# Designing an antibody Fv against a Bacillota nucleotidyl transferase domain

The target is a polymerase nucleotidyl transferase domain-containing protein from Bacillota, and the sequence here may be just one domain of it. The site is a helical surface that mixes aromatic side chains with many acidic ones.

Target sequence: MCDKTQLDIILRQISDYSKELFGDKFKNIILYGSCARGDYDEESDIDIMIMVDMPKDELYKYRKFITDFCADLDLENNVFLSPKLQSLPFFNEWKNTLPFYQNVIKDGVLYA

Starting Fv: VH: QVQLVQSGAEVKKPGASVKVSCKASGYDFDYYFMHWVRQAPGQGLEWIGKILPLLESTHFNQKFEDRATLTVDRSTSTVYMELSSLRSEDTAVYYCAKQTPFYLKYWGQGTTVTVSS VL: DIQMTQSPSSLSASVGDRVTITCRTSGNVGIDLAWYQQKPGKAPKLLIYNANRLADAVPSRFSGSGSGTDYTLTISSLQPEDFATYYCQHSKQDPWTFGGGTKVEIK

Structure prediction before any mutation:
Amino acid sequence: MCDKTQLDIILRQISDYSKELFGDKFKNIILYGSCARGDYDEESDIDIMIMVDMPKDELYKYRKFITDFCADLDLENNVFLSPKLQSLPFFNEWKNTLPFYQNVIKDGVLYA
Amino acid sequence: QVQLVQSGAEVKKPGASVKVSCKASGYDFDYYFMHWVRQAPGQGLEWIGKILPLLESTHFNQKFEDRATLTVDRSTSTVYMELSSLRSEDTAVYYCAKQTPFYLKYWGQGTTVTVSS
Amino acid sequence: DIQMTQSPSSLSASVGDRVTITCRTSGNVGIDLAWYQQKPGKAPKLLIYNANRLADAVPSRFSGSGSGTDYTLTISSLQPEDFATYYCQHSKQDPWTFGGGTKVEIK
């Protein structure tokens, strides 16, 4: 797992790439899981949620763009990124019901 | 092994257009930006623009926005750069380059375009 | 647009010399800075990415440093194959821009 400075750089790079893919529909990056709580180790995944203002069923075609980009970052930085491409409309509809989304709201750290 | 192979040298007159091709292999062509950069004789490198093949989204340096066109043929993994209304100052070597992730690691061999009156 | 000012524009050096090339940016580019080597008739070759990281198969005599608006490429002990032109480049925003280049010539 990278240090705080390296993590911040990686998250900004993912944010910049997301802006190129989605334009104004890209909203933000949320760090969650052990990295957001501060209880990570070297083997921990970096769990990130990429929030996009698109319907869920339109968003899946972009997943390979994100996973390929993050795989390149994994190799360059020796980290394990675990990106999740998230529909904002779907998240807002279910955030008060689904435990996973509630945990992201509770523990998540907003980046860009 | 990522490879970018460009079309051959071109000689054009002022006012004409040129279309340079860049054939890619060794990676998932659809999912990575392809950039175009040129270099006039004895000069530095100048960014022209980029295209993302699957989406056909294009971004240009404002200097070239009204004269440059980027297109793709996804079936042959080829990007085309067309520059219209050529002037003598467009004489340059034109390169394609693959973005990975924020820098240009893989470059084509370059295509010399000569614009002479 | 972010302007890239490289200095010097050229220099003469001998094998074994320490060479330092600077790049100043008109706006903060953070770590979104790369260095390229170019030999006559060849495409540029990536040397340094993310301001200070060596690209694959680049000798350790090359190093990059700096942040914000001031960046440096250093060749600790110049070798015969290092006589080339060097360019900095930012990828912070569109358009991506390159420095004017620094030609390193044999003395």

Numbering runs sequentially along each chain, with no antibody scheme. Every structure and binding change here is computed by prediction, and none is measured. Each step mutates the baseline, meaning the best design so far.

In the starting model, the heavy loops gather around target Phe65 and Phe69 and reach the acids Glu20, Asp72 and Glu76. The light chain meets target Ile9, Gln13, Glu76 and Asn77.

## Step 1: heavy p.Thr100His and light p.Gln93Glu

This pair comes out behind in the prediction. Heavy Thr100 in CDR-H3 rests against target Asp72, while light Gln93 in CDR-L3 has no consistent contact. The variant cannot be placed reliably, so its contacts are unknown. A bulkier ring or extra negative charge near an acidic surface could be responsible.

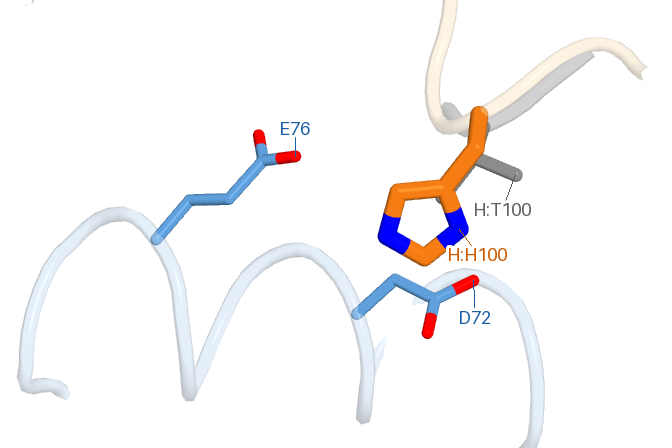
Heavy p.Thr100His overlaid on the earlier pose by target Asp72 and Glu76, with the old side chain gray, the new one orange and target residues blue. The close-ups each come from a single predicted structure, whose polar contacts are dashed; the description keeps to bonds found in a majority of the models.

## Step 2: heavy p.Asp28Glu and p.Asp30Lys

The prediction puts these CDR-H1 mutations far behind. In the baseline, heavy Asp28 forms a salt bridge with target Lys64, and heavy Asp30 grazes target Phe65. No trustworthy pose emerges. Lengthening the acid might upset the bridge, or the new lysine might repel Lys64.

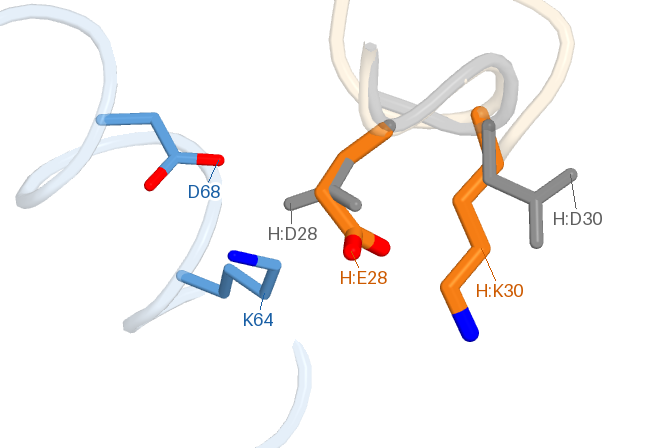
Heavy p.Asp28Glu and p.Asp30Lys overlaid on the earlier pose, with target Lys64 and Asp68.

## Step 3: heavy p.Leu54Val

Valine here comes out far behind in the prediction. Heavy Leu54 in CDR-H2 lies against target Phe65, and the variant has no dependable pose. Valine is hydrophobic too, but shorter and branched nearer the backbone, so it may fail to reach the ring.

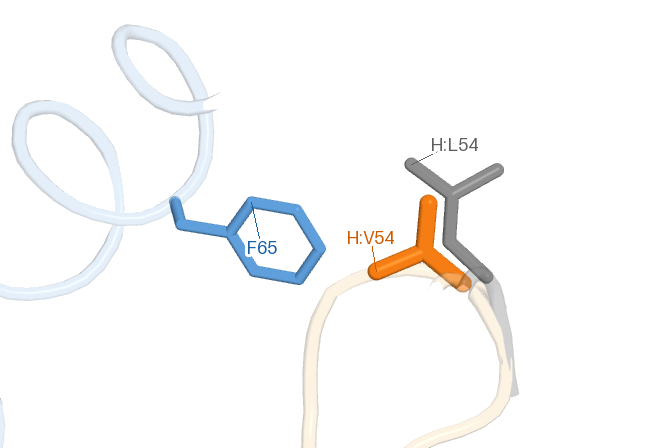
Heavy p.Leu54Val overlaid on the earlier pose, beside target Phe65.

## Step 4: heavy p.Tyr32Leu

This CDR-H1 mutation comes out ahead in the prediction and becomes the baseline. Tyrosine's hydrogen bond to target Asp72 gives way to leucine packing against target Asp68. Heavy Lys98 gains a salt bridge to Asp72, heavy Tyr31 reaches Asp68, and heavy Phe33 meets target Tyr17.

Some contacts go, including heavy Leu55 with target Tyr62 and light Arg53's hydrogen bond to target Asn77. The benefit plausibly comes from the neighbours resettling.

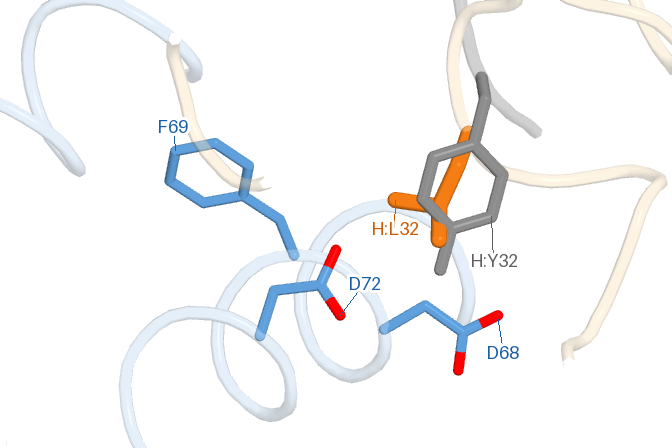
Heavy p.Tyr32Leu with target Asp68, Phe69 and Asp72.

## Step 5: heavy p.Leu52Phe and p.Phe102Tyr

Together these land far behind in the prediction. Heavy Leu52 touches target Phe65, and heavy Phe102 nestles among target Gln13, Asp16, Tyr17 and Phe69. The variant's pose is uncertain. Both replacements are larger, so crowding at either spot is possible.

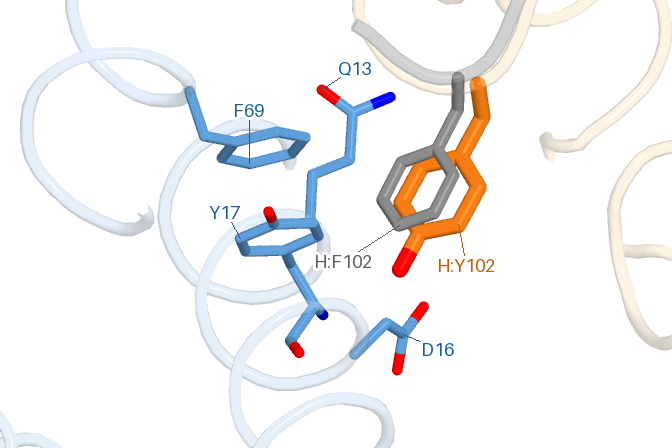
Heavy p.Phe102Tyr overlaid on the earlier pose, among target Gln13, Asp16, Tyr17 and Phe69.

## Step 6: light p.Asp94Tyr

Tyrosine moves the design ahead in the prediction and is kept. Light Asp94 in CDR-L3 sits close to target Glu20, acid facing acid. Tyrosine instead lies against Glu20 and hydrogen bonds to it, and light Asp32 no longer crowds target Asp16. Trading repulsion for a hydrogen bond likely explains the gain.

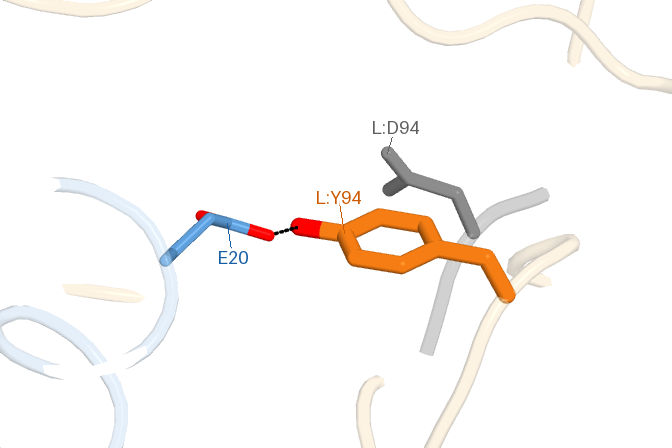
Light p.Asp94Tyr beside target Glu20.

## Step 7: heavy p.Asp28Thr and light p.Ile31Pro

The prediction leaves this pair behind the baseline. Heavy Thr28 only brushes target Lys64 and Asp68, giving up aspartate's salt bridge to Lys64. Light Pro31 in CDR-L1 keeps isoleucine's contact with target Ile9. The missing bridge is the visible cost, though proline could also strain its loop.

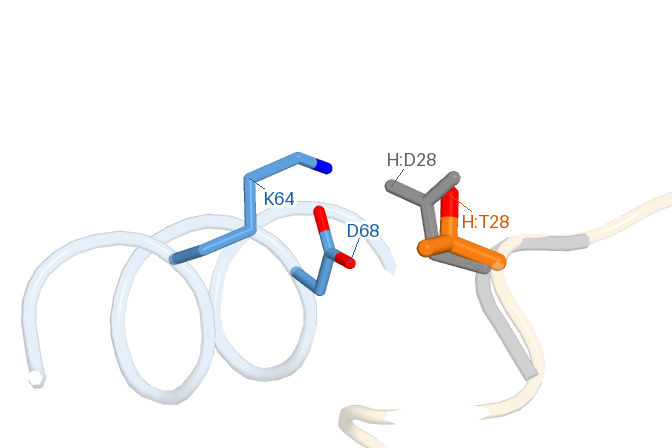
Heavy p.Asp28Thr with target Lys64 and Asp68.

## Step 8: heavy p.Lys50Arg and p.Pro101Leu

This variant falls behind in the prediction. Heavy Arg50 in CDR-H2 preserves the salt bridge to target Glu20. Heavy Leu101 in CDR-H3 covers target Phe69, Asp72, Leu73 and Glu76, as proline does.

Elsewhere, heavy Lys98 loses its bridge to Asp72, heavy Tyr31 and Leu32 leave target Asp68, and light Asp32 again approaches target Asp16. These indirect changes may explain the drop.

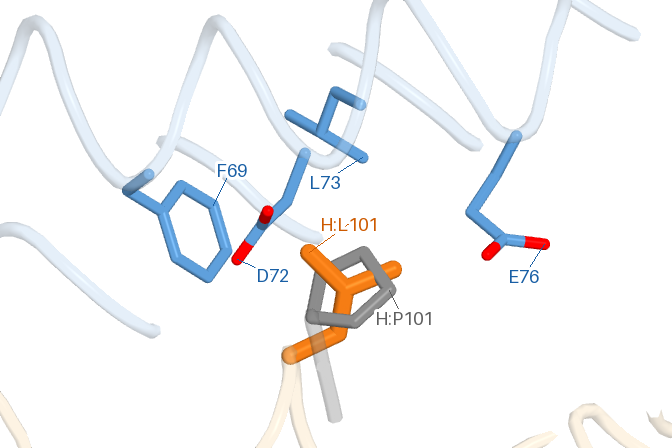
Heavy p.Pro101Leu with target Phe69, Asp72, Leu73 and Glu76.

## Step 9: heavy p.Leu32Tyr and light p.Arg53Thr

These mutations come out well behind in the prediction. Heavy Tyr32 leans on target Asp68 as leucine does, without regaining its hydrogen bond to target Asp72, and heavy Lys98's bridge to Asp72 disappears. In CDR-L2, light Arg53 skims target Gln6, Glu76 and Asn77, whereas threonine makes no lasting contact. Losing positive charge near these acids may contribute.

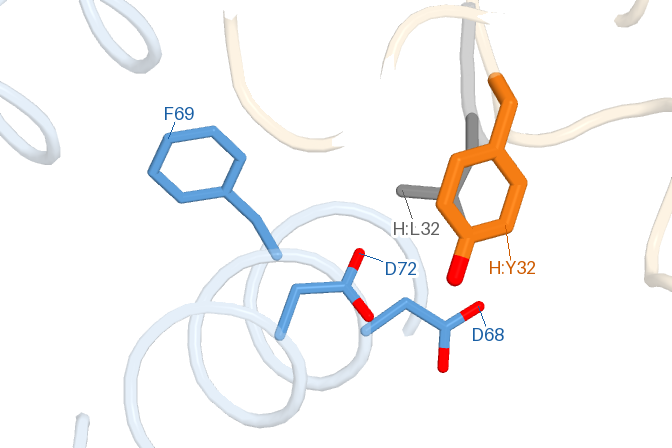
Heavy p.Leu32Tyr with target Asp68, Phe69 and Asp72.

## Step 10: heavy p.Gln99Arg

Arginine leaves the design far behind in the prediction. Heavy Gln99 in CDR-H3 has only a glancing contact with target Asp72, and the variant gives no reliable pose. Positive charge ought to suit this surface, so perhaps the loop, as it stands, cannot accommodate the long side chain.

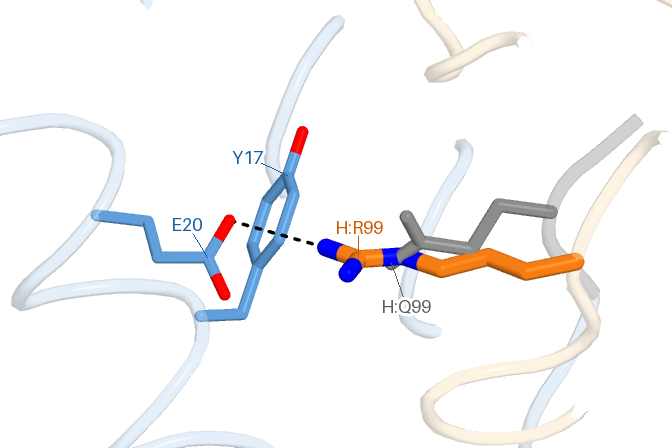
Heavy p.Gln99Arg overlaid on the earlier pose, with target Tyr17 and Glu20.

## Step 11: heavy p.Asp28Tyr and light p.Arg53Ser

In the prediction, this combination finishes far behind. Heavy Tyr28 touches target Asp68 but cannot form the salt bridge to target Lys64, and light Ser53 has no steady partner. Light Tyr49 also slips off target Glu76. New packing, by heavy Leu32 on target Phe69 and heavy Thr100 on Glu76, apparently cannot compensate.

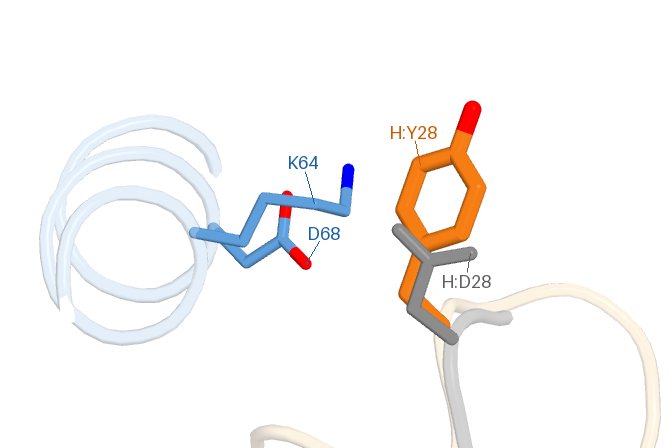
Heavy p.Asp28Tyr with target Lys64 and Asp68.

## Step 12: heavy p.Gln99Arg and p.Pro101Leu

The pair comes out ahead in the prediction, and both mutations carry forward. Heavy Arg99 trades glutamine's faint contact with target Asp72 for a salt bridge to target Glu20, while heavy Leu101 keeps proline's partners. Heavy Tyr103 gains a hydrogen bond to target Glu76, although CDR-H1 loses its packing against target Asp68.

Leu101 is the only difference from step 10, so it rescues the arginine variant. Removing proline's backbone constraint may let Arg99 turn toward Glu20.

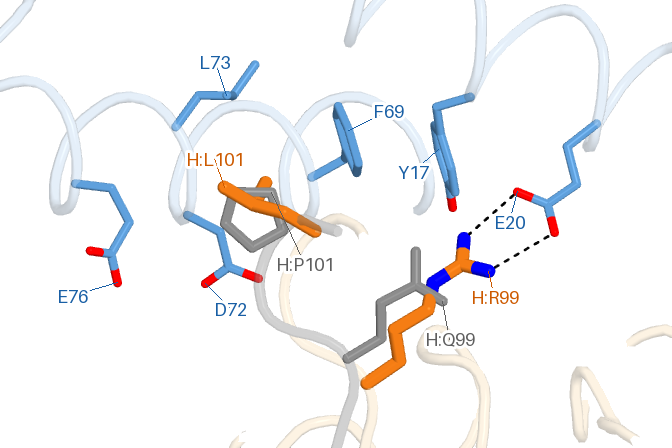
Heavy p.Gln99Arg and p.Pro101Leu with target Tyr17, Glu20, Phe69, Asp72, Leu73 and Glu76.

## Step 13: heavy p.Tyr31Val

This mutation drops the design far behind in the prediction. Heavy Tyr31 lies against target Lys64 and Phe65. Valine turns up on another helix, touching target Ile9 and Arg12, with a backbone hydrogen bond to Gln13. Heavy Leu55 and Thr100 lose target Tyr62 and Asp72, respectively. Such a relocation suggests that the ring helps set the Fv's orientation.

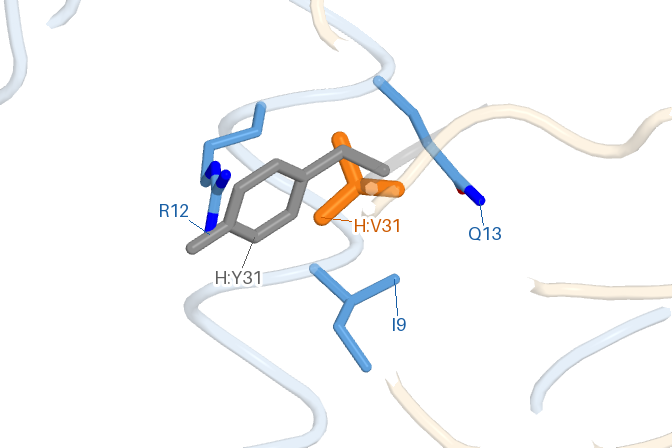
Heavy p.Tyr31Val with the old binder overlaid on the new pose, by target Ile9, Arg12 and Gln13.

## Step 14: heavy p.Leu32Tyr and p.Leu52Glu

The prediction places this pair ahead, making it the baseline. Heavy Leu32 has no regular contact by now, and tyrosine restores the hydrogen bond to target Asp72. Heavy Glu52 stays against target Phe65, presumably through its aliphatic stem, while light Asn50 loses its hydrogen bond to target Gln13.

Neither mutation can take sole credit, and the contacts show no reason to prefer glutamate. Read with steps 4 and 9, position 32 seems to depend on its surroundings.

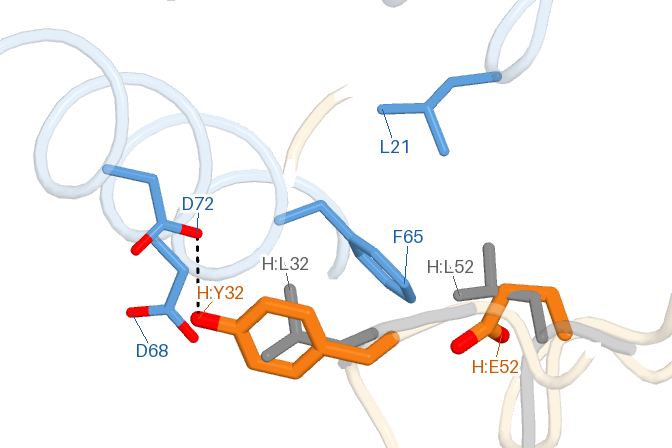
Heavy p.Leu32Tyr and p.Leu52Glu with target Leu21, Phe65, Asp68 and Asp72.

## Step 15: heavy p.Glu52Leu and p.Leu101Pro

These reversions come out far behind in the prediction. Heavy Leu52 still meets target Phe65. Heavy Pro101 keeps target Phe69 and Leu73 but trades Asp72 for Glu76, and heavy Tyr32 loses its hydrogen bond to Asp72. As in step 10, Arg99 is paired with proline, which may be the problem, though position 52 could contribute.

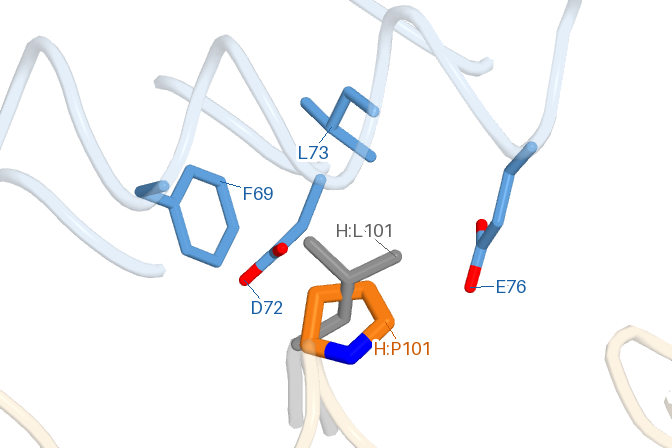
Heavy p.Leu101Pro with target Phe69, Asp72, Leu73 and Glu76.

## The resulting design

The best design is the baseline from step 14, which has a confidently modelled interface and comes out far ahead of the start in the prediction. It carries heavy p.Leu52Glu, p.Gln99Arg and p.Pro101Leu plus light p.Asp94Tyr, with heavy position 32 back at tyrosine.

Final Fv: VH: QVQLVQSGAEVKKPGASVKVSCKASGYDFDYYFMHWVRQAPGQGLEWIGKIEPLLESTHFNQKFEDRATLTVDRSTSTVYMELSSLRSEDTAVYYCAKRTLFYLKYWGQGTTVTVSS VL: DIQMTQSPSSLSASVGDRVTITCRTSGNVGIDLAWYQQKPGKAPKLLIYNANRLADAVPSRFSGSGSGTDYTLTISSLQPEDFATYYCQHSKQYPWTFGGGTKVEIK

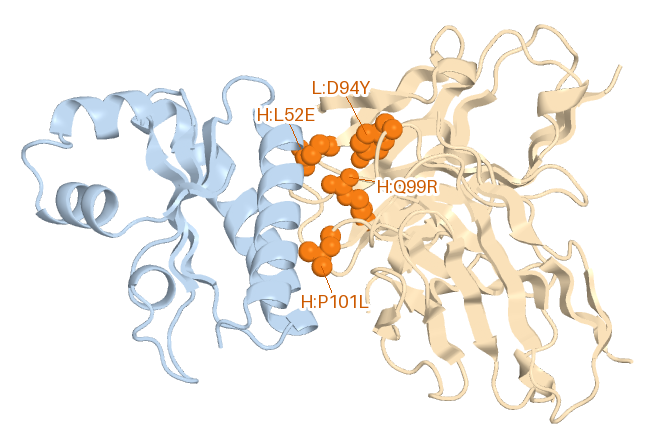
The whole final complex, with the target pale blue, the binder pale orange and side chains that differ from the start as orange spheres.

## What this target wants from a binder

The predictions favor generous hydrophobic cover for the target's aromatics. Heavy Tyr31, Leu54 and Leu55 surround target Phe65, while heavy Leu101 and Phe102 cover target Phe69. Shrinking heavy position 31 or 54 to valine is strongly disfavored.

Around the target's acids, they favor positive charges and hydrogen bond donors. Heavy Lys50, heavy Arg99 and light Tyr94 converge on target Glu20, heavy Tyr32 bonds to target Asp72, and light Tyr49 and Arg53 hold target Glu76. Binder acids find basic partners too: heavy Asp28 pairs with target Lys64, and light Asp32 with target Arg12.

Avoid aspartate at light position 94, and avoid heavy Arg99 alongside Pro101. Keeping heavy Asp28 and light Arg53 looks prudent, although each is only ever replaced together with another residue. Finally, the predictions favor treating heavy positions 99 and 101 as a unit, and retesting heavy position 32 whenever its surroundings change.